The starting design was a 71-residue minibinder directed at a FAS1 domain-containing protein from the fungal order Helotiales. The target sequence used may cover just one domain of that protein.

Target sequence: MIPAKVLLFLPIAASISIEKSFEFGQLIVDCITIDNNIKTLTYQIGNWTEAQTFLGALPILQDEQTLDQSIKTATVNAQQLPRLTSSQAANMDALVENYIIPDTAALLSTMKAKKQDFTDVGALGIAQNSISTLRTDQASYSNALLNITPDSNKQQGMKDAATVDTYFADAAAYFAS

Starting design: NISLFLPGAIEHLEKALRKGEEPDDEQLENVLDWAKRVEAESEPGSENGRNAKRVIRLAREAQRANRRRRA

Here is the predicted structure of the unmutated complex.
Amino acid sequence: MIPAKVLLFLPIAASISIEKSFEFGQLIVDCITIDNNIKTLTYQIGNWTEAQTFLGALPILQDEQTLDQSIKTATVNAQQLPRLTSSQAANMDALVENYIIPDTAALLSTMKAKKQDFTDVGALGIAQNSISTLRTDQASYSNALLNITPDSNKQQGMKDAATVDTYFADAAAYFAS
Amino acid sequence: NISLFLPGAIEHLEKALRKGEEPDDEQLENVLDWAKRVEAESEPGSENGRNAKRVIRLAREAQRANRRRRA
């Protein structure tokens, strides 16, 4: 039996035990974090032109890596959770539909508008790799969420995942043309 | 993307030095600081580590060349 004072001396161990429950609130935070990173990357790409040269694309590289890491973190966290309630799944659907989907569309539209600029500075391959990496990792995140989605909510979640993947597929095709 | 950005930065800096171009000072400092972090995080002797060292040398040379042109 562990006395209460020993529990206070092991706050990290107690935090790890509580964190292992991987509460639904973390999924909300992760989704908002991803969306904020999507918007930050969109802003950086929108303000970059070929006149800033290849070297000026460094902030774009850094923000793409930050976005990708937030997607990977969200995926790991979703994989640690038990099945969501129908209400929790509906909440995640709303976040995806109201924020992730439109903001992903805006990101990829902004990237497409910069295809010539990327080409002119020799960064086309980097842009193509970013689209491919983000597509793969976003698909892993979608699958992790679907795995914990109740059957009654799966159809909407699958539709939303397909919409996002379609946006990435379209961007990948555009950059390959 | 680190393994793609490093060779691109090398090529850009080498071209700028060869042609007497003046890369932006703030961009040079940002690339220099970033490349130092990449080198520190890379395994010794790795390709990324070697390329990061080369970016550091080229960025410093470009900074010196910029200063000489303004003197």
């Amino acid at each position: 039996m562990i006395p209460a004072k020993v529990l206070l001396f092991l706050p990290i161990a107690a935090s790890i035990s509580i964190e292992k429950s991987f509460e639904f609130g973390q999924l909300i935070v992760d989704c908002i974090t991803i969306d904020n990173n999507i918007k930050t990357l969109t802003y950086q790409i929108g303000n970059w032109t070929e006149a800033q040269t290849f070297l000026g694309a460094l902030p774009i590289l850094q923000d793409e890596q930050t976005l990708d890491q937030s997607i990977k973190t969200a995926t790991v966290n979703a994989q640690q959770l038990p099945r969501l309630t129908s209400s929790q799944a509906a909440n995640m659907d709303a976040l995806v539909e109201n924020y992730i989907i439109p903001d992903t569309a805006a990101l990829l539209s902004t990237m497409k508008a910069k295809k010539q600029d990327f080409t002119d500075v020799g960064a086309l391959g980097i842009a193509q790799n970013s689209i491919s990496t983000l597509r793969t990792d976003q698909a892993s995140y979608s699958n992790a969420l679907l795995n914990i989605t109740p059957d009654s909510n799966k159809q909407q979640g699958m539709k939303d995942a397909a919409t996002v993947d379609t946006y990435f597929a379209d961007a990948a095709a555009y950059f390959a043309s | 993307n680190i393994s793609l950005f490093l060779p691109g930065a090398i090529e850009h800096l080498e071209k700028a030095l060869r042609k007497g171009e003046e890369p932006d000072d703030e961009q040079l400092e940002n690339v220099l600081d970033w490349a130092k972090r990449v080198e520190a995080e890379s395994e010794p002797g790795s390709e990324n580590g070697r390329n990061a060292k080369r970016v550091i040398r080229l960025a410093r040379e470009a900074q010196r060349a910029n200063r000489r042109r303004r003197a």

All structures here are computed rather than measured, and every effect on binding is a judgement drawn from a predicted interface.

The binder laid two helices against a largely helical, hydrophobic patch of the target. From helix 1, F5 sat among target F54, A57, L58, L61 and I126, while L4 leaned on I126 and N129. Further along, binder H12 met target T53, F54 and L55, and binder L13 also reached L55. From helix 2, V31 covered target L55 and L58, and W34 covered L58 and L61. Binder Q27 rested on target L55 and G56 and hydrogen-bonded to the backbone of Q52. At the binder's N-terminus, N1 lay against target L61, I126 and N129 and hydrogen-bonded to N129 and S130.

Each variant was made from the best design at that point, called the incumbent, and compared with it.

## Variant 1: G8->W + R37->H

If tested, G8->W + R37->H would be expected to come out far behind the incumbent. Binder G8, in helix 1, had only grazed target F54, and R37, in helix 2, had only grazed Q62. The variant could not be placed on the target with confidence, so its new contacts were unknown. A glycine facing the target may leave room for close approach, which the bulk of tryptophan would take away, though the histidine could also have contributed. Neither mutation was kept.

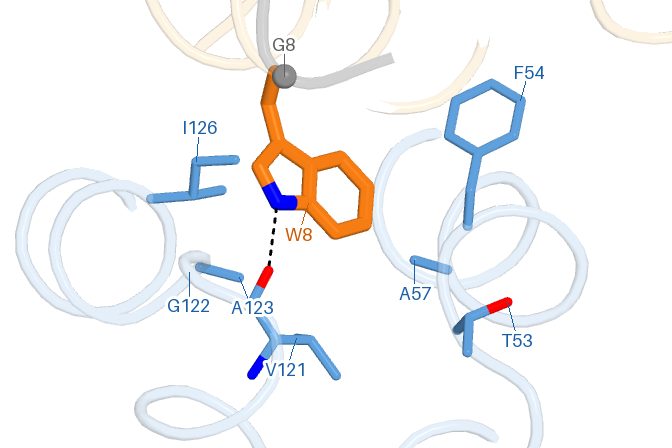
G8->W near target residues including F54, A57, G122 and I126, with the old side chain gray, the new one orange and the target's residues blue. Throughout, dashed lines are the polar contacts of just the one model drawn; the discussion ignores those that don't recur across predictions.

## Variant 2: A9->L + N30->I

With A9->L + N30->I, the binder was predicted to hold the target far less tightly. Binder A9 in helix 1 had made slight contact with target F54 and L55, as had N30 in helix 2 with L58. Larger hydrophobic side chains might seem suited to such neighbours, but no reliable binding mode emerged. One possibility is that position 9 had little room for anything beyond a methyl group. The starting design remained the incumbent.

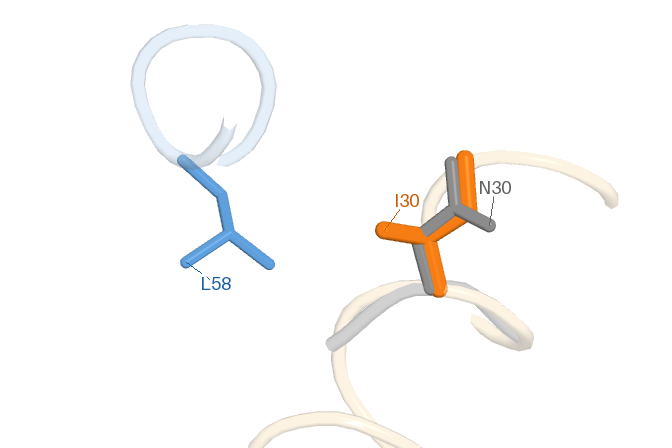
N30->I beside target L58, with the variant overlaid on the earlier design's pose.

## Variant 3: F5->V + L13->M

For predicted binding, F5->V + L13->M was strongly detrimental. The ring of binder F5 had bridged the target's F54 to L61 stretch and I126, while binder L13 had rested on target L55. The model found no convincing placement for the variant. Valine is much shorter than phenylalanine and is a poorer helix former, so it seems a likelier cause than the mild exchange of leucine for methionine. The pair was dropped.

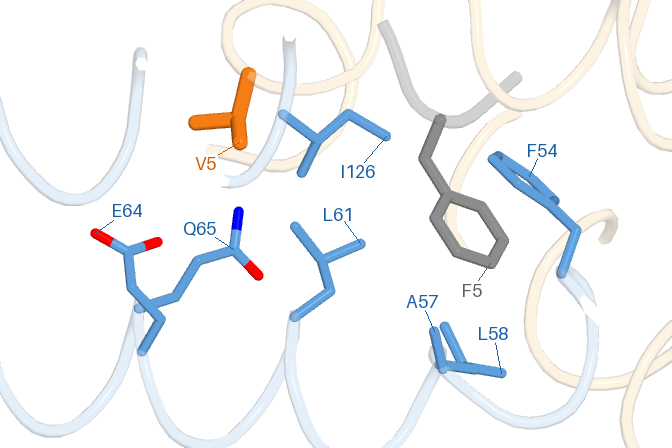
F5->V among target residues including F54, A57, L58, L61 and I126, overlaid on the earlier pose.

## Variant 4: F5->A + L28->I

Owing to F5->A + L28->I, the modelled complex weakened greatly. Alanine removed the ring that binder F5 had set into the target's hydrophobic patch, whereas L28, in helix 2, had only brushed target L55. How the variant sat was uncertain. Since alanine is comfortable in a helix, lost packing is a more plausible explanation at position 5 than lost helicity. The incumbent was unchanged.

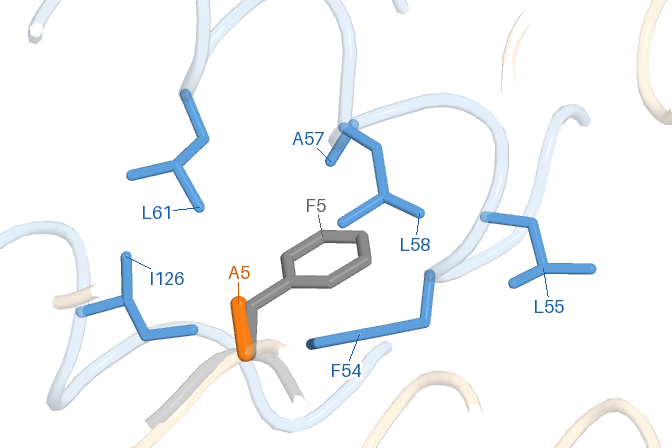
F5->A facing target F54, L55, A57, L58, L61 and I126.

## Variant 5: L13->N + N30->A

In a test, L13->N + N30->A should trail the incumbent by a wide margin. Binder L13 had offered target L55 a hydrophobic partner, and N30 had been in marginal contact with target L58. The prediction did not settle on a bound arrangement. Asparagine's polar amide is a poor match for a leucine and may also have unsettled helix 1, although its effect could not be separated from that of the alanine. Both were discarded.

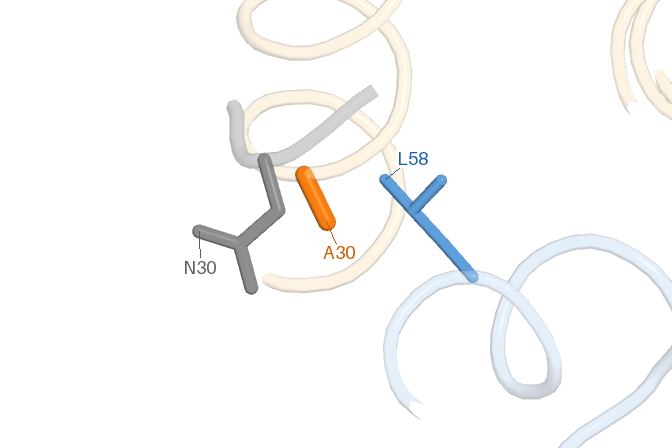
N30->A next to target L58, overlaid on the earlier pose.

## Variant 6: N1->D + A9->H

With N1->D + A9->H, the binder appeared in the model to grip the target much less tightly. Binder N1 had hydrogen-bonded to target N129 and S130, and A9 had skimmed F54 and L55. No dependable contacts could be read for either replacement. Aspartate would bring a negative charge close to target E64, and histidine would put a ring where a methyl group had been. Either could have done the damage, and neither was retained.

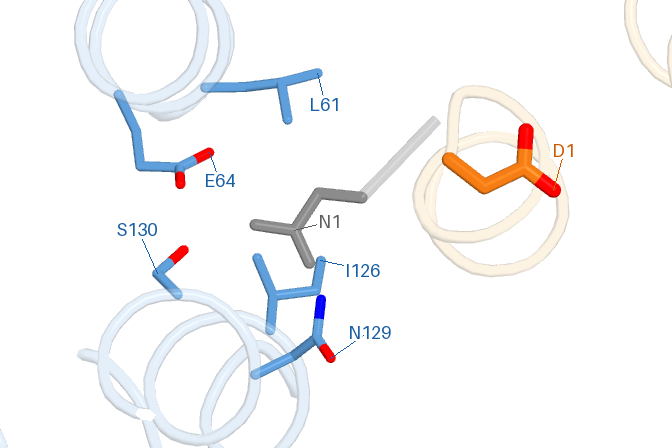
N1->D near target L61, E64, I126, N129 and S130, overlaid on the earlier pose.

## Variant 7: I2->V + F5->I

The effect of I2->V + F5->I on binding was computed to be highly detrimental. Binder I2, at the start of helix 1, had only just reached target Q65, while F5 lay at the middle of the hydrophobic patch. The variant's position on the target was unresolved. Isoleucine preserved the greasy character of position 5 but not its flat ring, which suggests that shape mattered as well as hydrophobicity. The starting design stayed in place.

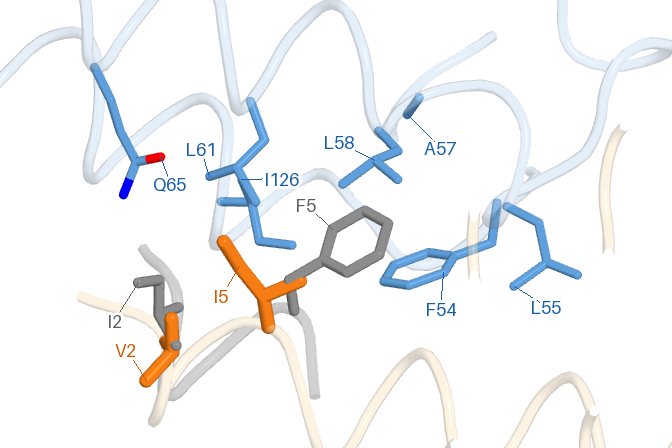
I2->V + F5->I with target residues including F54, L58, L61, Q65 and I126, overlaid on the earlier pose.

## Variant 8: L13->S + W34->L

L13->S + W34->L left the predicted complex much weaker. Binder L13 had covered part of target L55, and the broad indole of W34 had lain across target L58 and L61. No trustworthy complex was obtained. Both replacements offered less hydrophobic surface, so the loss may have come from uncovering these target leucines on either side. Neither mutation went forward.

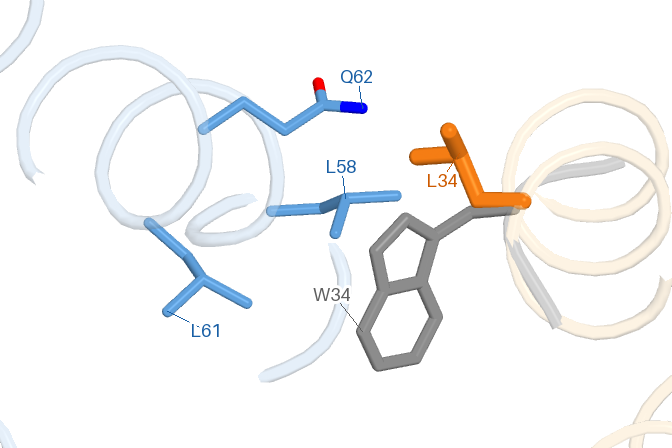
W34->L beside target L58, L61 and Q62, overlaid on the earlier pose.

## Variant 9: A9->N + W34->S

Put to the test, A9->N + W34->S would be expected to finish well behind the incumbent. Binder A9 had sat close to target F54 and L55, and W34 against L58 and L61, so both mutations put polar groups opposite nonpolar ones. The binding mode was again uncertain. A small hydroxyl side chain is unlikely to replace an indole, and asparagine, like leucine and histidine before it, may have been too large for position 9. The incumbent stood.

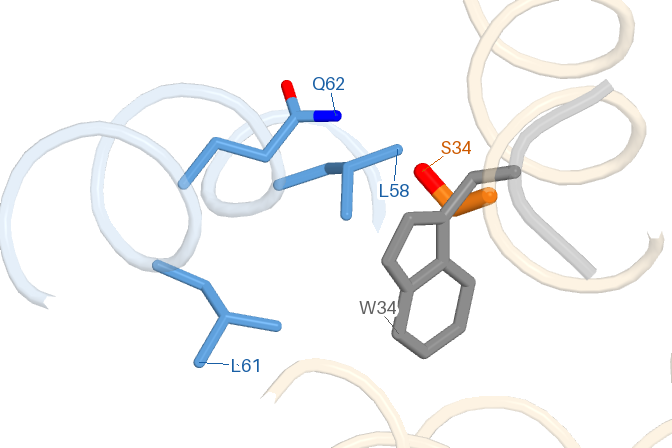
W34->S beside target L58, L61 and Q62, overlaid on the earlier pose.

## Variant 10: F5->G + L28->M

With F5->G + L28->M, the binder was modelled as binding far less tightly. This time the contacts could be read. Where binder F5 had packed firmly, G5 only grazed target F54, L58, L61 and I126, while M28 brushed target L55 just as L28 had. Elsewhere, binder N1 lost its packing on target L61 and H12 lost T53, although R37 settled against Q62. The pattern pointed to the missing ring as the main cause, with no sign of compensation from the methionine. The variant was set aside.

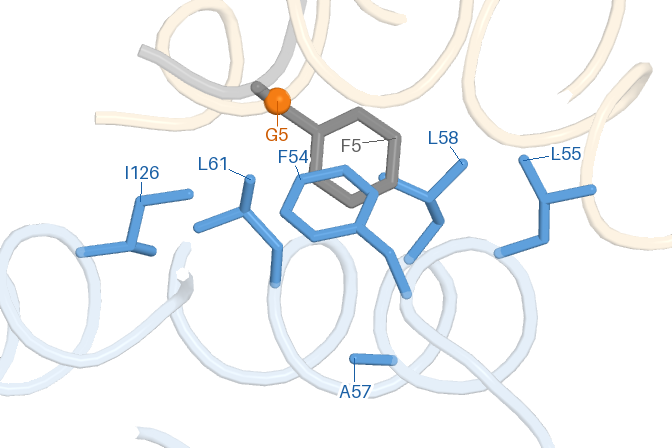
F5->G facing target F54, L55, A57, L58, L61 and I126.

## Variant 11: Q27->F + R37->K

For binding as predicted, Q27->F + R37->K was very harmful. Binder Q27 had combined packing on target L55 and G56 with a hydrogen bond to the Q52 backbone, whereas R37 had scarcely met target Q62. The variant could not be positioned reliably. A phenylalanine side chain cannot make that hydrogen bond, which may matter more than trading one positive residue for another at the rim. Neither change was adopted.

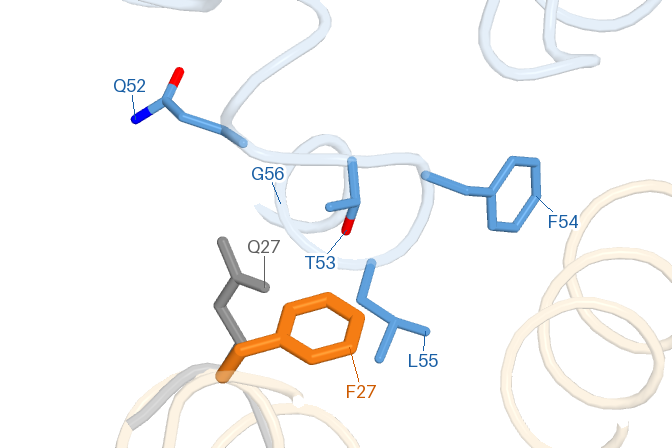
Q27->F near target Q52, T53, F54, L55 and G56, overlaid on the earlier pose.

## Variant 12: I2->T + E26->Q

Owing to I2->T + E26->Q, the computed complex strengthened. Binder I2 had merely grazed target Q65, but T2 formed a hydrogen bond with it. Threonine keeps isoleucine's branched shape and adds a hydroxyl, which suits a glutamine partner. Position 26, in helix 2, had no steady target contact before or after. The new bond is the most visible explanation, although removing a negative charge may have helped too. Both mutations were carried forward in a new incumbent.

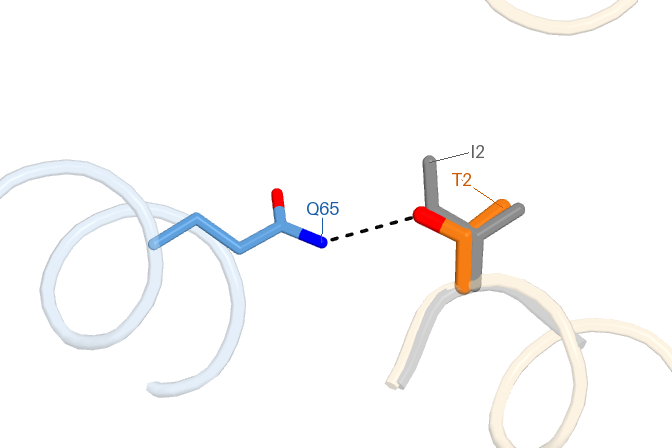
I2->T beside target Q65.

## Variant 13: E11->R + Q27->H

If tested, E11->R + Q27->H should come out ahead of the incumbent. Binder H27 kept the packing of Q27 on target L55 and G56 and added packing on Q52, though the backbone hydrogen bond was not seen in this model. Binder L13, whose contact with target L55 had lapsed, packed on it again. Position 11, in helix 1, made no lasting contact as either glutamate or arginine.

Histidine's ring is smaller and more polar than phenylalanine's, which may suit this partly polar edge. The charge reversal at position 11 could also have acted indirectly. This variant became the incumbent, with both mutations kept.

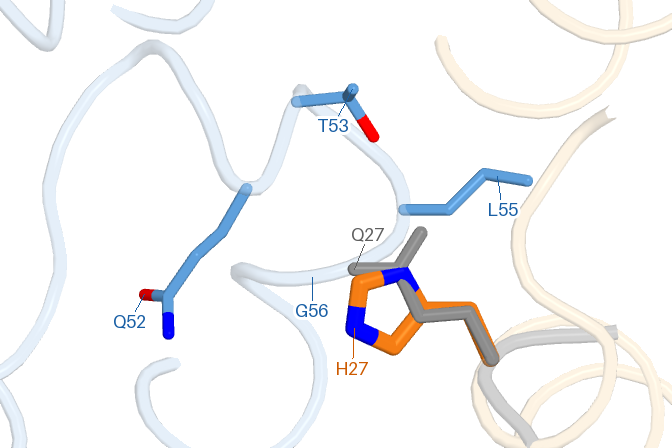
Q27->H near target Q52, T53, L55 and G56.

## Variant 14: T2->V + F5->M

With T2->V + F5->M, the binder was predicted to bind much more loosely. Valine lacks the hydroxyl through which binder T2 had bonded to target Q65, and methionine put a flexible chain where the F5 ring had met target F54, A57, L58, L61 and I126. No credible pose was found. The starting design had docked without the Q65 bond, so the loss of the ring is the stronger suspect. The incumbent kept T2 and F5.

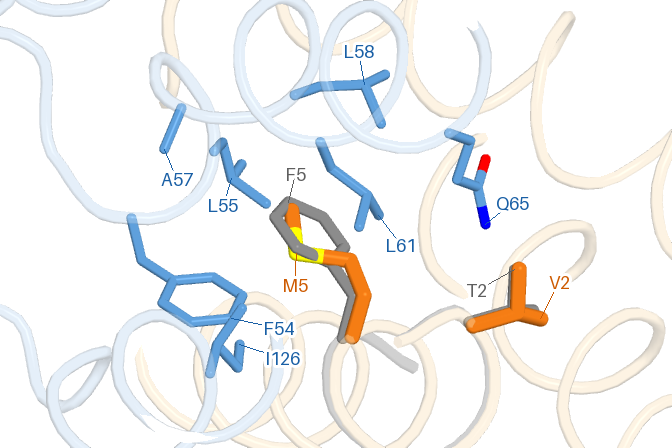
T2->V + F5->M with target residues including F54, L58, L61, Q65 and I126.

## Variant 15: N1->S + P7->K

For predicted binding, N1->S + P7->K was beneficial. In the incumbent, binder N1 had packed on target L61 and I126 and hydrogen-bonded to E64, N129 and S130. S1 only skimmed L61, E64, Q65 and N129, and binder L13 lost its packing on target L55. Position 7 made no steady contact before or after.

The contacts therefore did not explain the gain. Replacing a proline may have steadied helix 1, and serine can cap the start of a helix, but neither mutation was tried alone. Both were kept.

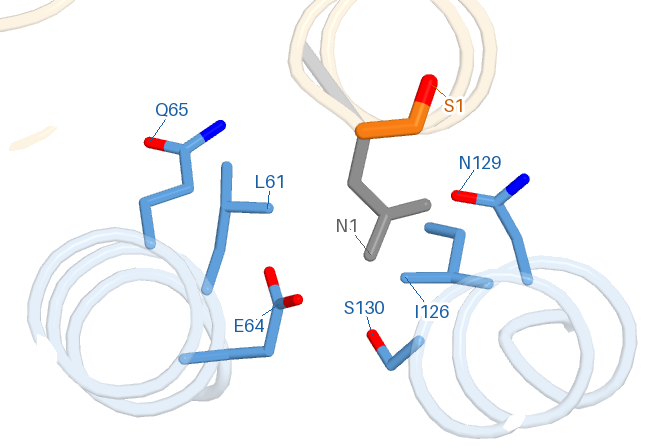
N1->S near target L61, E64, Q65, I126, N129 and S130.

## The final design

Variant 15 was the best design overall, carrying N1->S + I2->T + P7->K + E11->R + E26->Q + Q27->H. It was predicted to bind far better than the starting design, and its interface was modelled with confidence. In this model, binder H27 both packed on target Q52 and hydrogen-bonded to its backbone.

Final design: STSLFLKGAIRHLEKALRKGEEPDDQHLENVLDWAKRVEAESEPGSENGRNAKRVIRLAREAQRANRRRRA

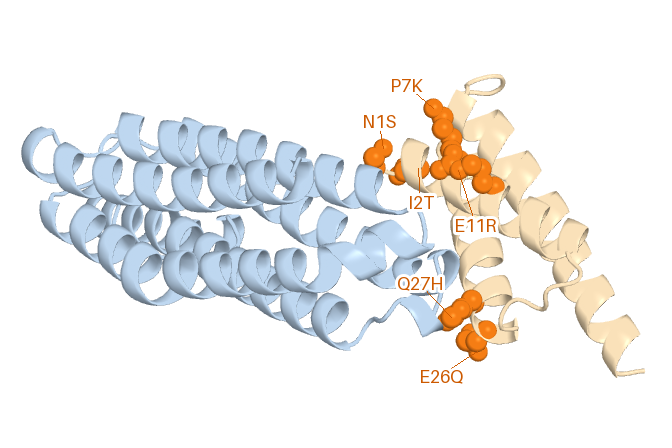
The final complex, with the target pale blue, the binder pale orange and the side chains that differ from the start as orange spheres.

## What the target wants

The predictions favored a hydrophobic centre built around binder F5, set among target F54, A57, L58, L61 and I126, with W34 covering target L58 and L61. Every variant that replaced either aromatic residue fared far worse, even with another hydrophobic side chain, although each also carried a second mutation. Binder L4 on target I126 and N129, H12 on F54 and L55, and V31 on L55 completed the surface and were never varied.

At the edges, the predictions favored side chains able to hydrogen-bond: threonine at binder position 2 for target Q65, and histidine at 27 for Q52, L55 and G56. The hydrogen bonds of binder N1 were dispensable. The improved variants also each added net positive charge at positions without steady target contact, though that effect was never isolated.

On the same paired evidence, the predictions argued against enlarging binder G8 or A9, placing phenylalanine at 27, or replacing L13, and most consistently against giving up the ring of F5.